# Substitutions in an antibody Fv against a bacterial DUF6998 protein

The target was a DUF6998 domain-containing protein from bacteria, possibly a single domain of it.

Target sequence: MKHIEQVPAKIREIYKIVSELEDMFGRHFTPDGHMVGSIGEVLAAYHYNLELLPASAERHDAVTKDGINVQIKATQARTIGLRSKPEHLIVLHLRKDGTNVEVFNGPGKLAWEQAGKLQKNGQRSIGVAKLSQIMEALNDKVKLPRKP

Starting Fv: VH: DVQLQESGPSLVKPSQTLSLTCSVTGDTKTIKFWSWIRKFPGNRLEYMGYVFDSELIFYNPSLKSRISITRDTSKNQYYLDLNSVTTEDTATYYCANLLGEYWGQGTLVTVSA VL: DIVLTQSPATLSVTPGNSVSLSCRASQSVSNLFHWYQQKSHESPRLLIKYAKTLQSGIPSRFSGSGSGTDFTLSINSVETEDFGMYFCQQANDDTLTFGGGTKLEIK

Computed backbone of the complex, before any changes:
Amino acid sequence: MKHIEQVPAKIREIYKIVSELEDMFGRHFTPDGHMVGSIGEVLAAYHYNLELLPASAERHDAVTKDGINVQIKATQARTIGLRSKPEHLIVLHLRKDGTNVEVFNGPGKLAWEQAGKLQKNGQRSIGVAKLSQIMEALNDKVKLPRKP
Amino acid sequence: DVQLQESGPSLVKPSQTLSLTCSVTGDTKTIKFWSWIRKFPGNRLEYMGYVFDSELIFYNPSLKSRISITRDTSKNQYYLDLNSVTTEDTATYYCANLLGEYWGQGTLVTVSA
Amino acid sequence: DIVLTQSPATLSVTPGNSVSLSCRASQSVSNLFHWYQQKSHESPRLLIKYAKTLQSGIPSRFSGSGSGTDFTLSINSVETEDFGMYFCQQANDDTLTFGGGTKLEIK
Repeated sequence: MKHIEQVPAKIREIYKIVSELEDMFGRHFTPDGHMVGSIGEVLAAYHYNLELLPASAERHDAVTKDGINVQIKATQARTIGLRSKPEHLIVLHLRKDGTNVEVFNGPGKLAWEQAGKLQKNGQRSIGVAKLSQIMEALNDKVKLPRKP
Repeated sequence: DVQLQESGPSLVKPSQTLSLTCSVTGDTKTIKFWSWIRKFPGNRLEYMGYVFDSELIFYNPSLKSRISITRDTSKNQYYLDLNSVTTEDTATYYCANLLGEYWGQGTLVTVSA
Repeated sequence: DIVLTQSPATLSVTPGNSVSLSCRASQSVSNLFHWYQQKSHESPRLLIKYAKTLQSGIPSRFSGSGSGTDFTLSINSVETEDFGMYFCQQANDDTLTFGGGTKLEIK
């Protein structure tokens, strides 16, 4: 996508404005809900060279040029929820300045198998510390390449 | 090639706050989880908590109301505050990364009147 | 909390003999399980990560086996520098826990 290269700068601009408003008024302006999800999806599409699928797509948010399906999770908390087993999973921690840290990049089966029991909301929970340890045990060949 | 070193007081009075610093040197970019662990007399290890990056915090529930872990990336330091200590908090305190690939040398903190 | 029970508490061995140390988890921790050594007046040292993977710089006489709830650390032909404390640790959840330790001492 020809606009994808602007994504990191645009996200940092959002968080700069959020920070300025929080300083001015002492109130929370931090993105949440659908906005955090969309921020994660466009950041991952930028970093991992992904094509975003339509919002109505089942089970996955994006696809690689080689046809690998990718589910993307952005989190500002210590856990994520999974509704289904992804082919490939990207988990990003979204920092308060609009930058991010890679938590997980690997086969979704490995995260799904180690997630908790199915909750009432239809999700299985897994923590970022557990995800990080699973990923650190993986061969780099199963990870998607990431650009800065 | 990462090195960690704990610093702080070796003696703290009951009801006071125990405050420790972990100073980190070397290539820290591969370390995402910054942990505190303590070892009691009698060789019992307790995982106290971590900070992920600089924002996401986990505290052992046994310590939740008393513990604070924070990080200052500009100084390559992270910190432990443990409030309202008792003699049962006497232990050797370690900083370490999550997997325990790197450990500080440990600092003995005695809580005594 | 996931409880890790190490046995035996103390293991006396003559150098040159082989030993096995046991750690049992109160629930499955899959392979998110690690072994540490701690000698007197030293910090813990990672020996085995993810149940079976030898940490860089650790002698090949150390090995780990098991998954789920039952884990074993094996030392082939114990050397004098191996005496000390051995701890298991699980990382299946955020409340990471350690076993109570096994002291390996000279017979």

Every structure and binding outcome here came from computation, and nothing was measured. Numbering is sequential along each chain. Antibody residues are labelled heavy or light, and all others belong to the target.

In the starting design, CDR-H2 lay across the target's strands and an adjoining loop. Heavy Phe52 rested against His93, Val101 and Val103, heavy Asp53 formed a salt bridge with Arg95, and heavy Glu55 hydrogen-bonded to His93. Arg78 met heavy Tyr50, Leu56, Ile57 and Phe58 and paired with light Asp94. Heavy Phe33 covered Val128, Ala129 and Ser132 on a helix, which the light chain followed past Lys130 and Gln133. This design was the first reference.

## 1. Heavy 57 and light 32

With heavy Ile57→Glu and light Leu32→Glu, predicted affinity decreased sharply. Heavy Ile57 had bonded to Arg78 through its backbone, and light Leu32 had leaned against Lys130. Although both glutamates were introduced near positive residues, the variant could not be placed reliably, so its contacts were unknown.

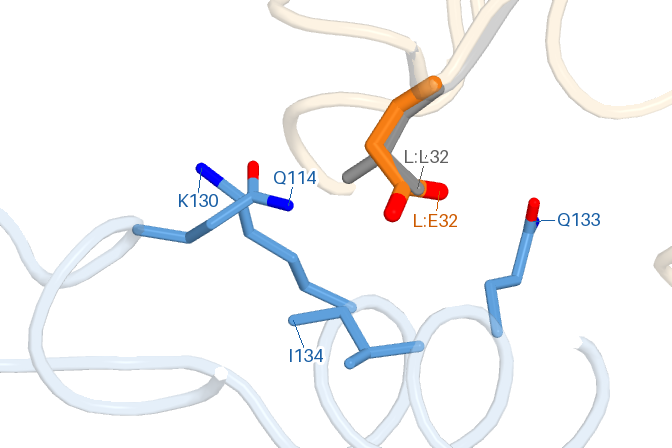
Light Leu32→Glu near Gln114, Lys130, Gln133 and Ile134, with the variant overlaid on the reference pose (old side chain gray, new orange, target blue). Throughout, dashed lines are the polar contacts of just the one model drawn; the description keeps to bonds found in a majority of the models.

## 2. Heavy 32 and 98, light 30 and 32

Heavy Lys32→Gln, heavy Leu98→Val, light Ser30→Gly and light Leu32→Ala together reduced predicted binding greatly. Heavy Gln32 lost contact with Val101, and heavy Val98 with Ala129. Light Gly30 could not keep the hydrogen bond to Gln114, and light Ala32 only grazed Lys130. New contacts with Gln133 and Glu136 elsewhere apparently did not make up for the smaller side chains.

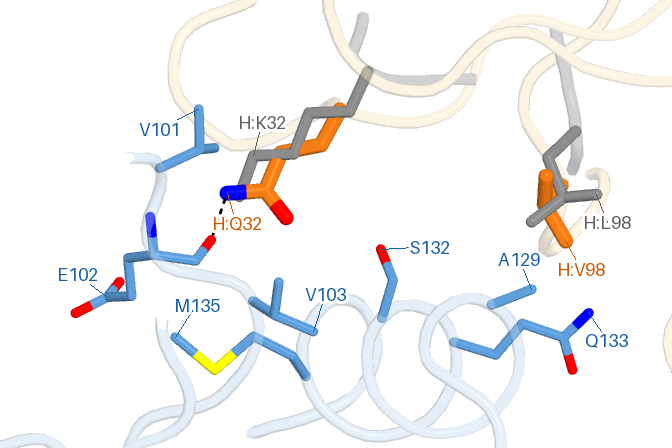
Heavy Lys32→Gln and Leu98→Val with Val101, Glu102, Ala129 and Gln133.

## 3. Heavy 53 and 56

The variant carrying heavy Asp53→Gln and Leu56→Tyr was predicted to bind far more weakly. No dependable pose emerged. Neutral glutamine could not reproduce the salt bridge to Arg95, and tyrosine may have been too bulky for the leucine's place among Ala77, Arg78 and His93.

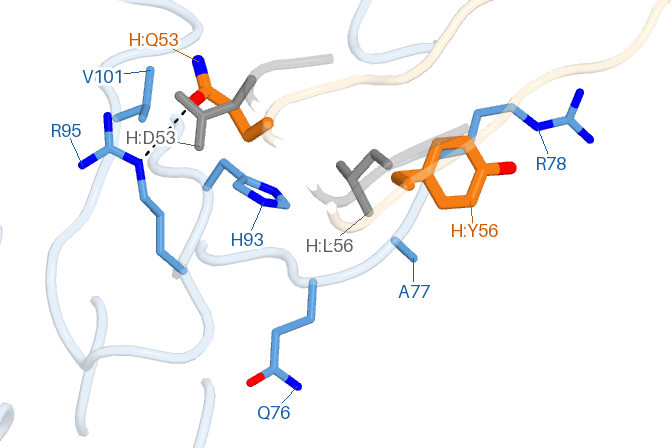
Heavy Leu56→Tyr and Asp53→Gln beside Ala77, Arg78, His93 and Arg95.

## 4. Heavy 33 and 56, light 32 and 50

Computed binding went down steeply with heavy Phe33→Thr, heavy Leu56→Asp, light Leu32→Asp and light Tyr50→Ile. The pose was uncertain. The substitutions removed aromatic rings from the helix around Ala129 and Gln133 and put charges where leucines had made nonpolar contact. Any of these could have contributed.

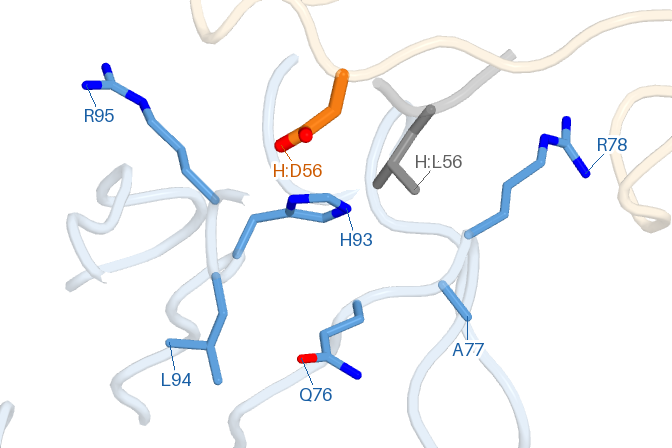
Heavy Leu56→Asp near Ala77, Arg78 and His93.

## 5. Heavy 50 and 58

Heavy Tyr50→Arg with Phe58→Gly was computed to be strongly unfavorable. Both original rings had lain against Arg78. The model settled on no trustworthy arrangement, but removing those surfaces while bringing a positive charge near the target's arginine was a plausible cause.

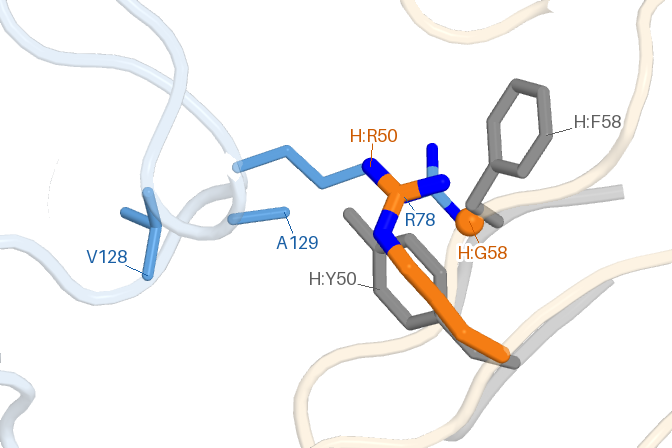
Heavy Tyr50→Arg and Phe58→Gly with Arg78, Val128 and Ala129.

## 6. Heavy 53 and 55, light 32 and 92

After heavy Asp53→Trp, heavy Glu55→Trp, light Leu32→Lys and light Asn92→Gly, predicted affinity fell a long way. The binding geometry was unresolved. Bulky rings had replaced the acids beside Arg95 and Lys96, while Lys130 lost the light Asn92 side chain and acquired a potentially repulsive neighbour. Poorer charge matching may have mattered at both sites.

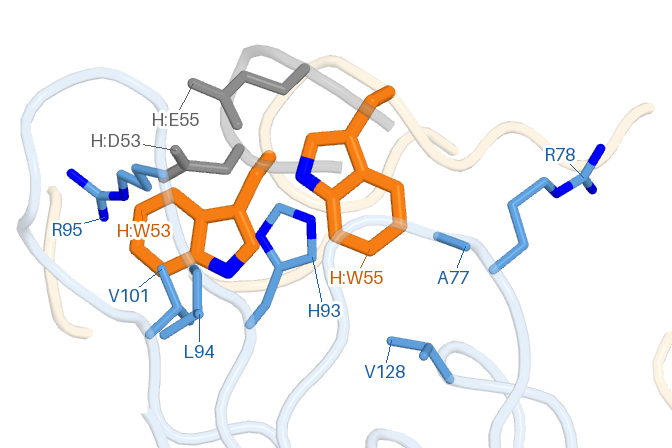
Heavy Glu55→Trp and Asp53→Trp near His93, Arg95 and Val101.

## 7. Heavy 50 and light 94

Predicted binding was much reduced by heavy Tyr50→Ser and light Asp94→Gly. The serine made no consistent contact where tyrosine had reached Arg78 and Ala129, and the glycine gave up the salt bridge to Arg78. This suggested that the arginine favored aromatic cover, an acidic partner or both.

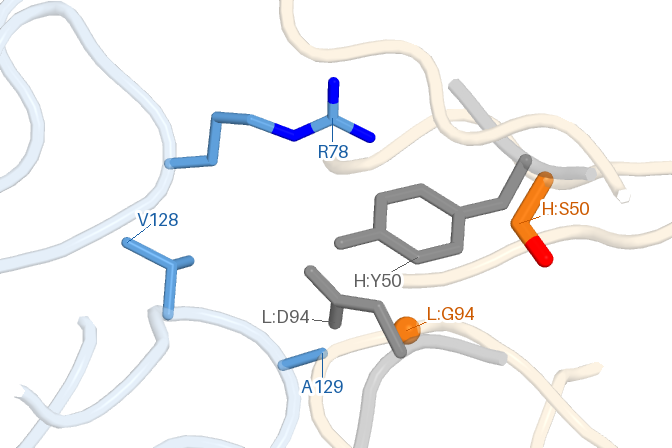
Heavy Tyr50→Ser and light Asp94→Gly around Arg78, Val128 and Ala129.

## 8. Heavy 33 and 52

Heavy Phe33→Ile plus Phe52→Gln gave a large decrease in predicted affinity. Heavy Ile33 kept Ser132 but no longer reached Val128 or Ala129. Heavy Gln52 left His93, Val101 and Val103 and hydrogen-bonded to Ser132. That polar contact seemed a poor exchange for the rings' coverage of a largely nonpolar patch.

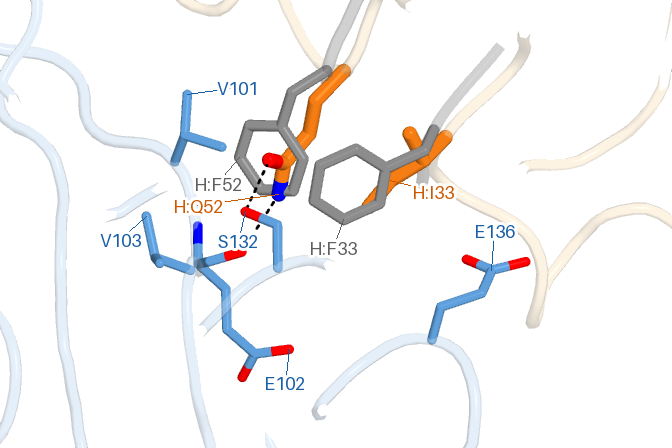
Heavy Phe52→Gln and Phe33→Ile near Val101, Val103 and Ser132, with the reference overlaid on the new pose.

## 9. Heavy 58 and 99

With heavy Phe58→Val and Leu99→Tyr, computed binding went down, plainly but not drastically. The tyrosine lay against Ser132, Gln133 and Glu136, a stretch the leucine had hardly reached. Heavy Val58 still touched Arg78, but heavy Tyr50 and Ile57 lost their contacts with it. Loosening there may have outweighed the added helix contact.

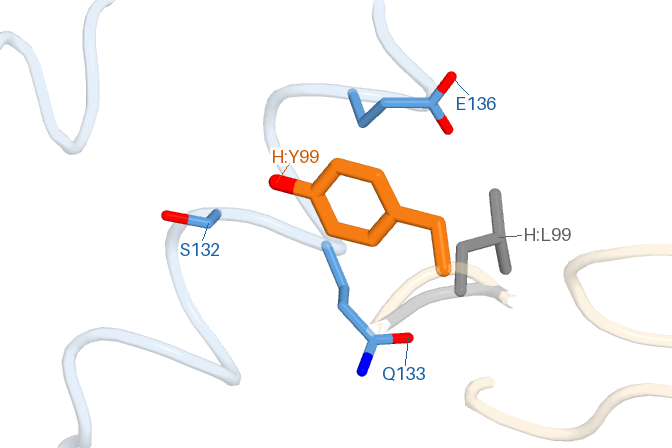
Heavy Leu99→Tyr with Ser132, Gln133 and Glu136.

## 10. Heavy 33, 52, 55 and 57

The combination of heavy Phe33→Pro, Phe52→Leu, Glu55→Asp and Ile57→Val was predicted to bind much more weakly. The proline made no lasting contact, and heavy Leu52 shifted from the strands to Val128 and Ala129. Heavy Asp55 only brushed Arg95, while heavy Val57 preserved the backbone bond to Arg78. Losing the heavy Phe33 ring was a likely contributor, though it was not isolated.

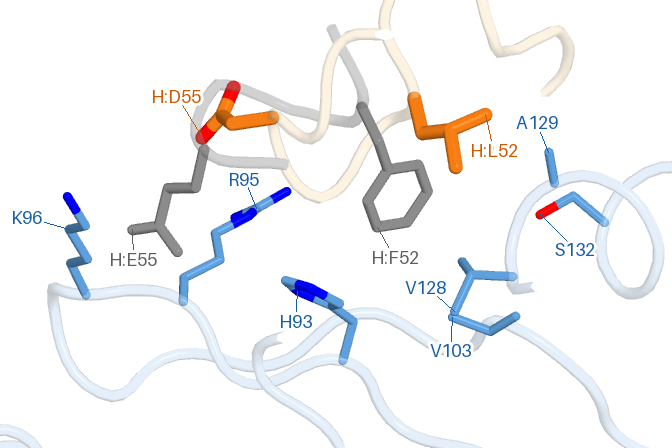
Heavy Phe52→Leu and Glu55→Asp among His93, Arg95, Val128 and Ala129.

## 11. Heavy 52 and 54, light 32 and 96

Heavy Phe52→Leu, heavy Ser54→Pro, light Leu32→Phe and light Leu96→Val left predicted binding essentially unchanged. Light Phe32 extended beyond Lys130 to Gln114, Gln133 and Ile134. Heavy Leu52 retained His93 but lost the valines, and heavy Pro54 and light Val96 stayed clear of the target. Gains and losses may have cancelled, and the reference was retained.

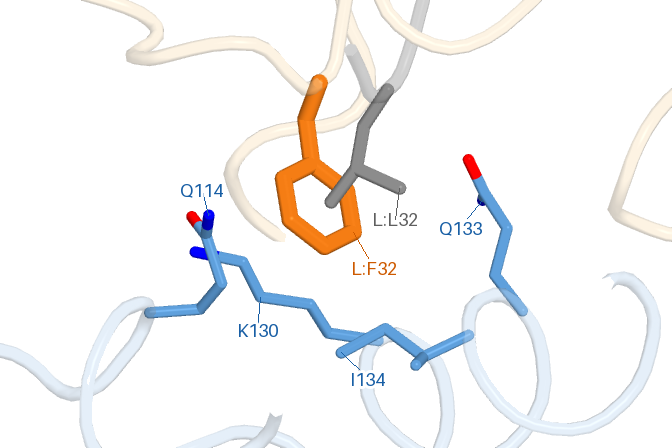
Light Leu32→Phe with Gln114, Lys130, Gln133 and Ile134.

## 12. Heavy 50, 55 and 98, light 91

Heavy Tyr50→Met, heavy Glu55→Trp, heavy Leu98→Phe and light Ala91→Gln were together computed to be very unfavorable. Heavy Phe98 kept the leucine's contacts, and light Gln91 added a hydrogen bond to Gln133. However, heavy Trp55 lost the glutamate's hydrogen bonds, heavy Met50 missed Arg78, and the light Asp94 salt bridge disappeared. Weakened support for Arg78 was again a possible explanation.

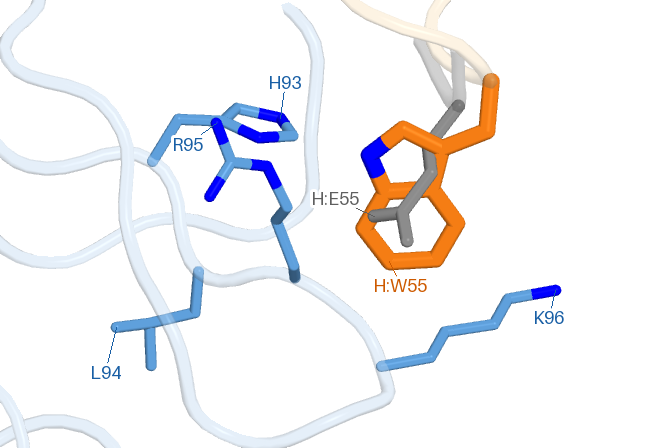
Heavy Glu55→Trp beside His93, Arg95 and Lys96.

## 13. Heavy 31 and 55

Predicted affinity increased with heavy Ile31→Asp and Glu55→Asp. Heavy position 31 made no regular target contact before or after. The shorter heavy Asp55 held the hydrogen bond to His93 but withdrew from Arg95 and Lys96. These contacts did not explain the gain, although extra negative charge might have suited this basic region. Both substitutions were carried into the new reference.

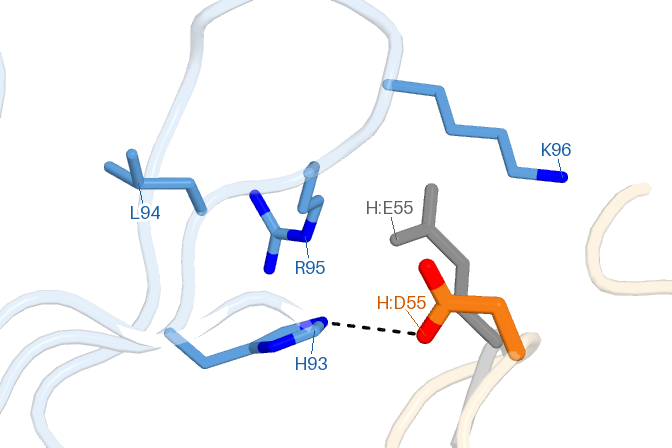
Heavy Glu55→Asp beside His93, Arg95 and Lys96.

## 14. Heavy 30 and 99, light 32 and 91

Adding heavy Thr30→Ala, heavy Leu99→Met, light Leu32→Phe and light Ala91→Ser improved predicted binding. Light Phe32 again spread across Gln114, Lys130, Gln133 and Ile134. Light Ser91 hydrogen-bonded to Gln133 through its side chain and backbone, and heavy Met99 settled against the same glutamine, where the old residues had only grazed it. Heavy Ala30 remained out of contact.

Heavy Leu98 and light His34 let go of Gln133, but the new fit around it probably more than compensated. No single substitution could be credited, and all were kept in the reference.

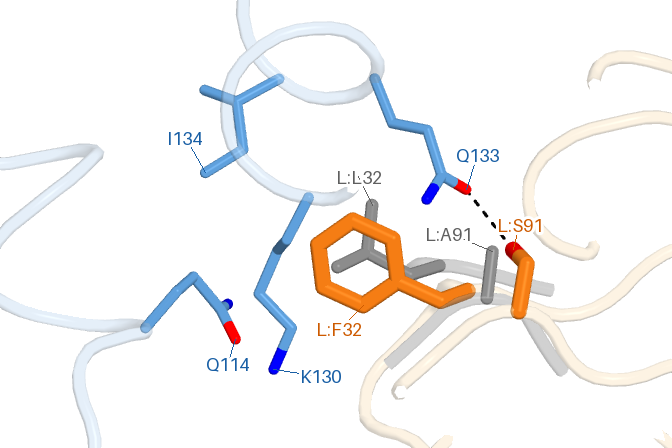
Light Leu32→Phe and Ala91→Ser with Gln114, Lys130, Gln133 and Ile134.

## 15. Heavy 98 and light 50

Computed binding held about level with heavy Leu98→Gln and light Tyr50→Thr. The glutamine gained a hydrogen bond to the Ala129 backbone, while the threonine lost the tyrosine's contacts with Gln133 and Glu136. These effects may have balanced, and neither substitution was adopted.

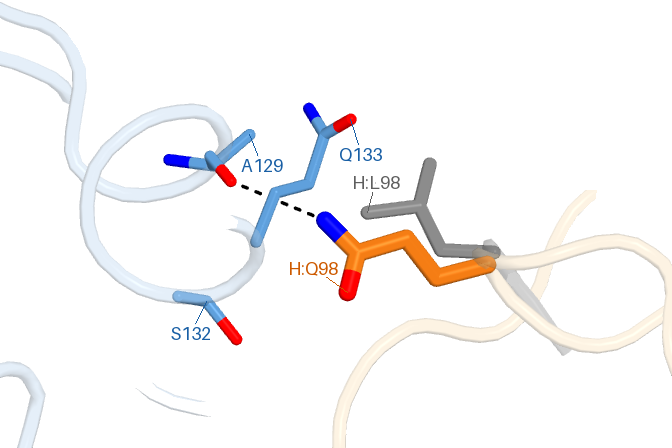
Heavy Leu98→Gln near Ala129, Ser132 and Gln133.

## What the predictions favor

Variant 14 was the best design, with a confidently modelled interface and tighter predicted binding than the start. It carried heavy Ala30, Asp31, Asp55 and Met99 and light Phe32 and Ser91.

Final Fv: VH: DVQLQESGPSLVKPSQTLSLTCSVTGDTKADKFWSWIRKFPGNRLEYMGYVFDSDLIFYNPSLKSRISITRDTSKNQYYLDLNSVTTEDTATYYCANLMGEYWGQGTLVTVSA VL: DIVLTQSPATLSVTPGNSVSLSCRASQSVSNFFHWYQQKSHESPRLLIKYAKTLQSGIPSRFSGSGSGTDFTLSINSVETEDFGMYFCQQSNDDTLTFGGGTKLEIK

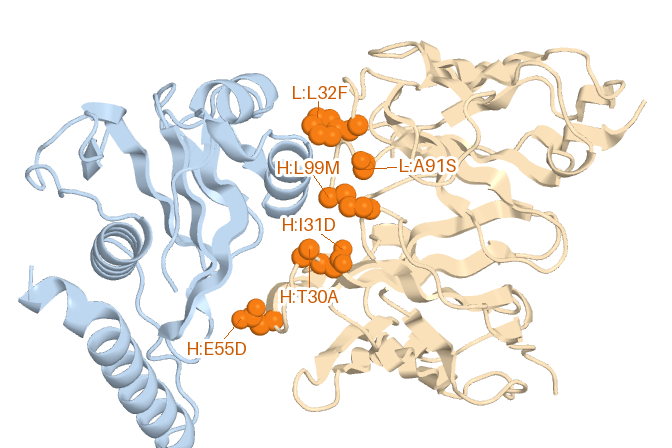
The final complex, with the target pale blue, the binder pale orange and side chains that differ from the start as orange spheres.

Because substitutions always came in groups, preferences at single positions remained inferences. The predictions favored aromatic rings at heavy 50 and 58 against Arg78, with an acid at light 94. They also favored heavy Phe33 over Val128 and Ala129, hydrophobic residues at heavy 52 and 56 around His93, and short acids at heavy 53 and 55, facing Arg95 and His93 respectively.

Along the helix, the preferred combination was phenylalanine at light 32, a small hydrogen-bonding residue at light 91 and methionine at heavy 99, all meeting Gln133, with light Asn92 holding Lys130. Heavy 98 and light 50 tolerated change in at least one pairing.

The changes to avoid were those seen only in variants with weaker predicted binding: removing the rings at heavy 33, 50 or 58, replacing the CDR-H2 acids with neutral or bulky residues, and putting a charged or very small side chain at light 32.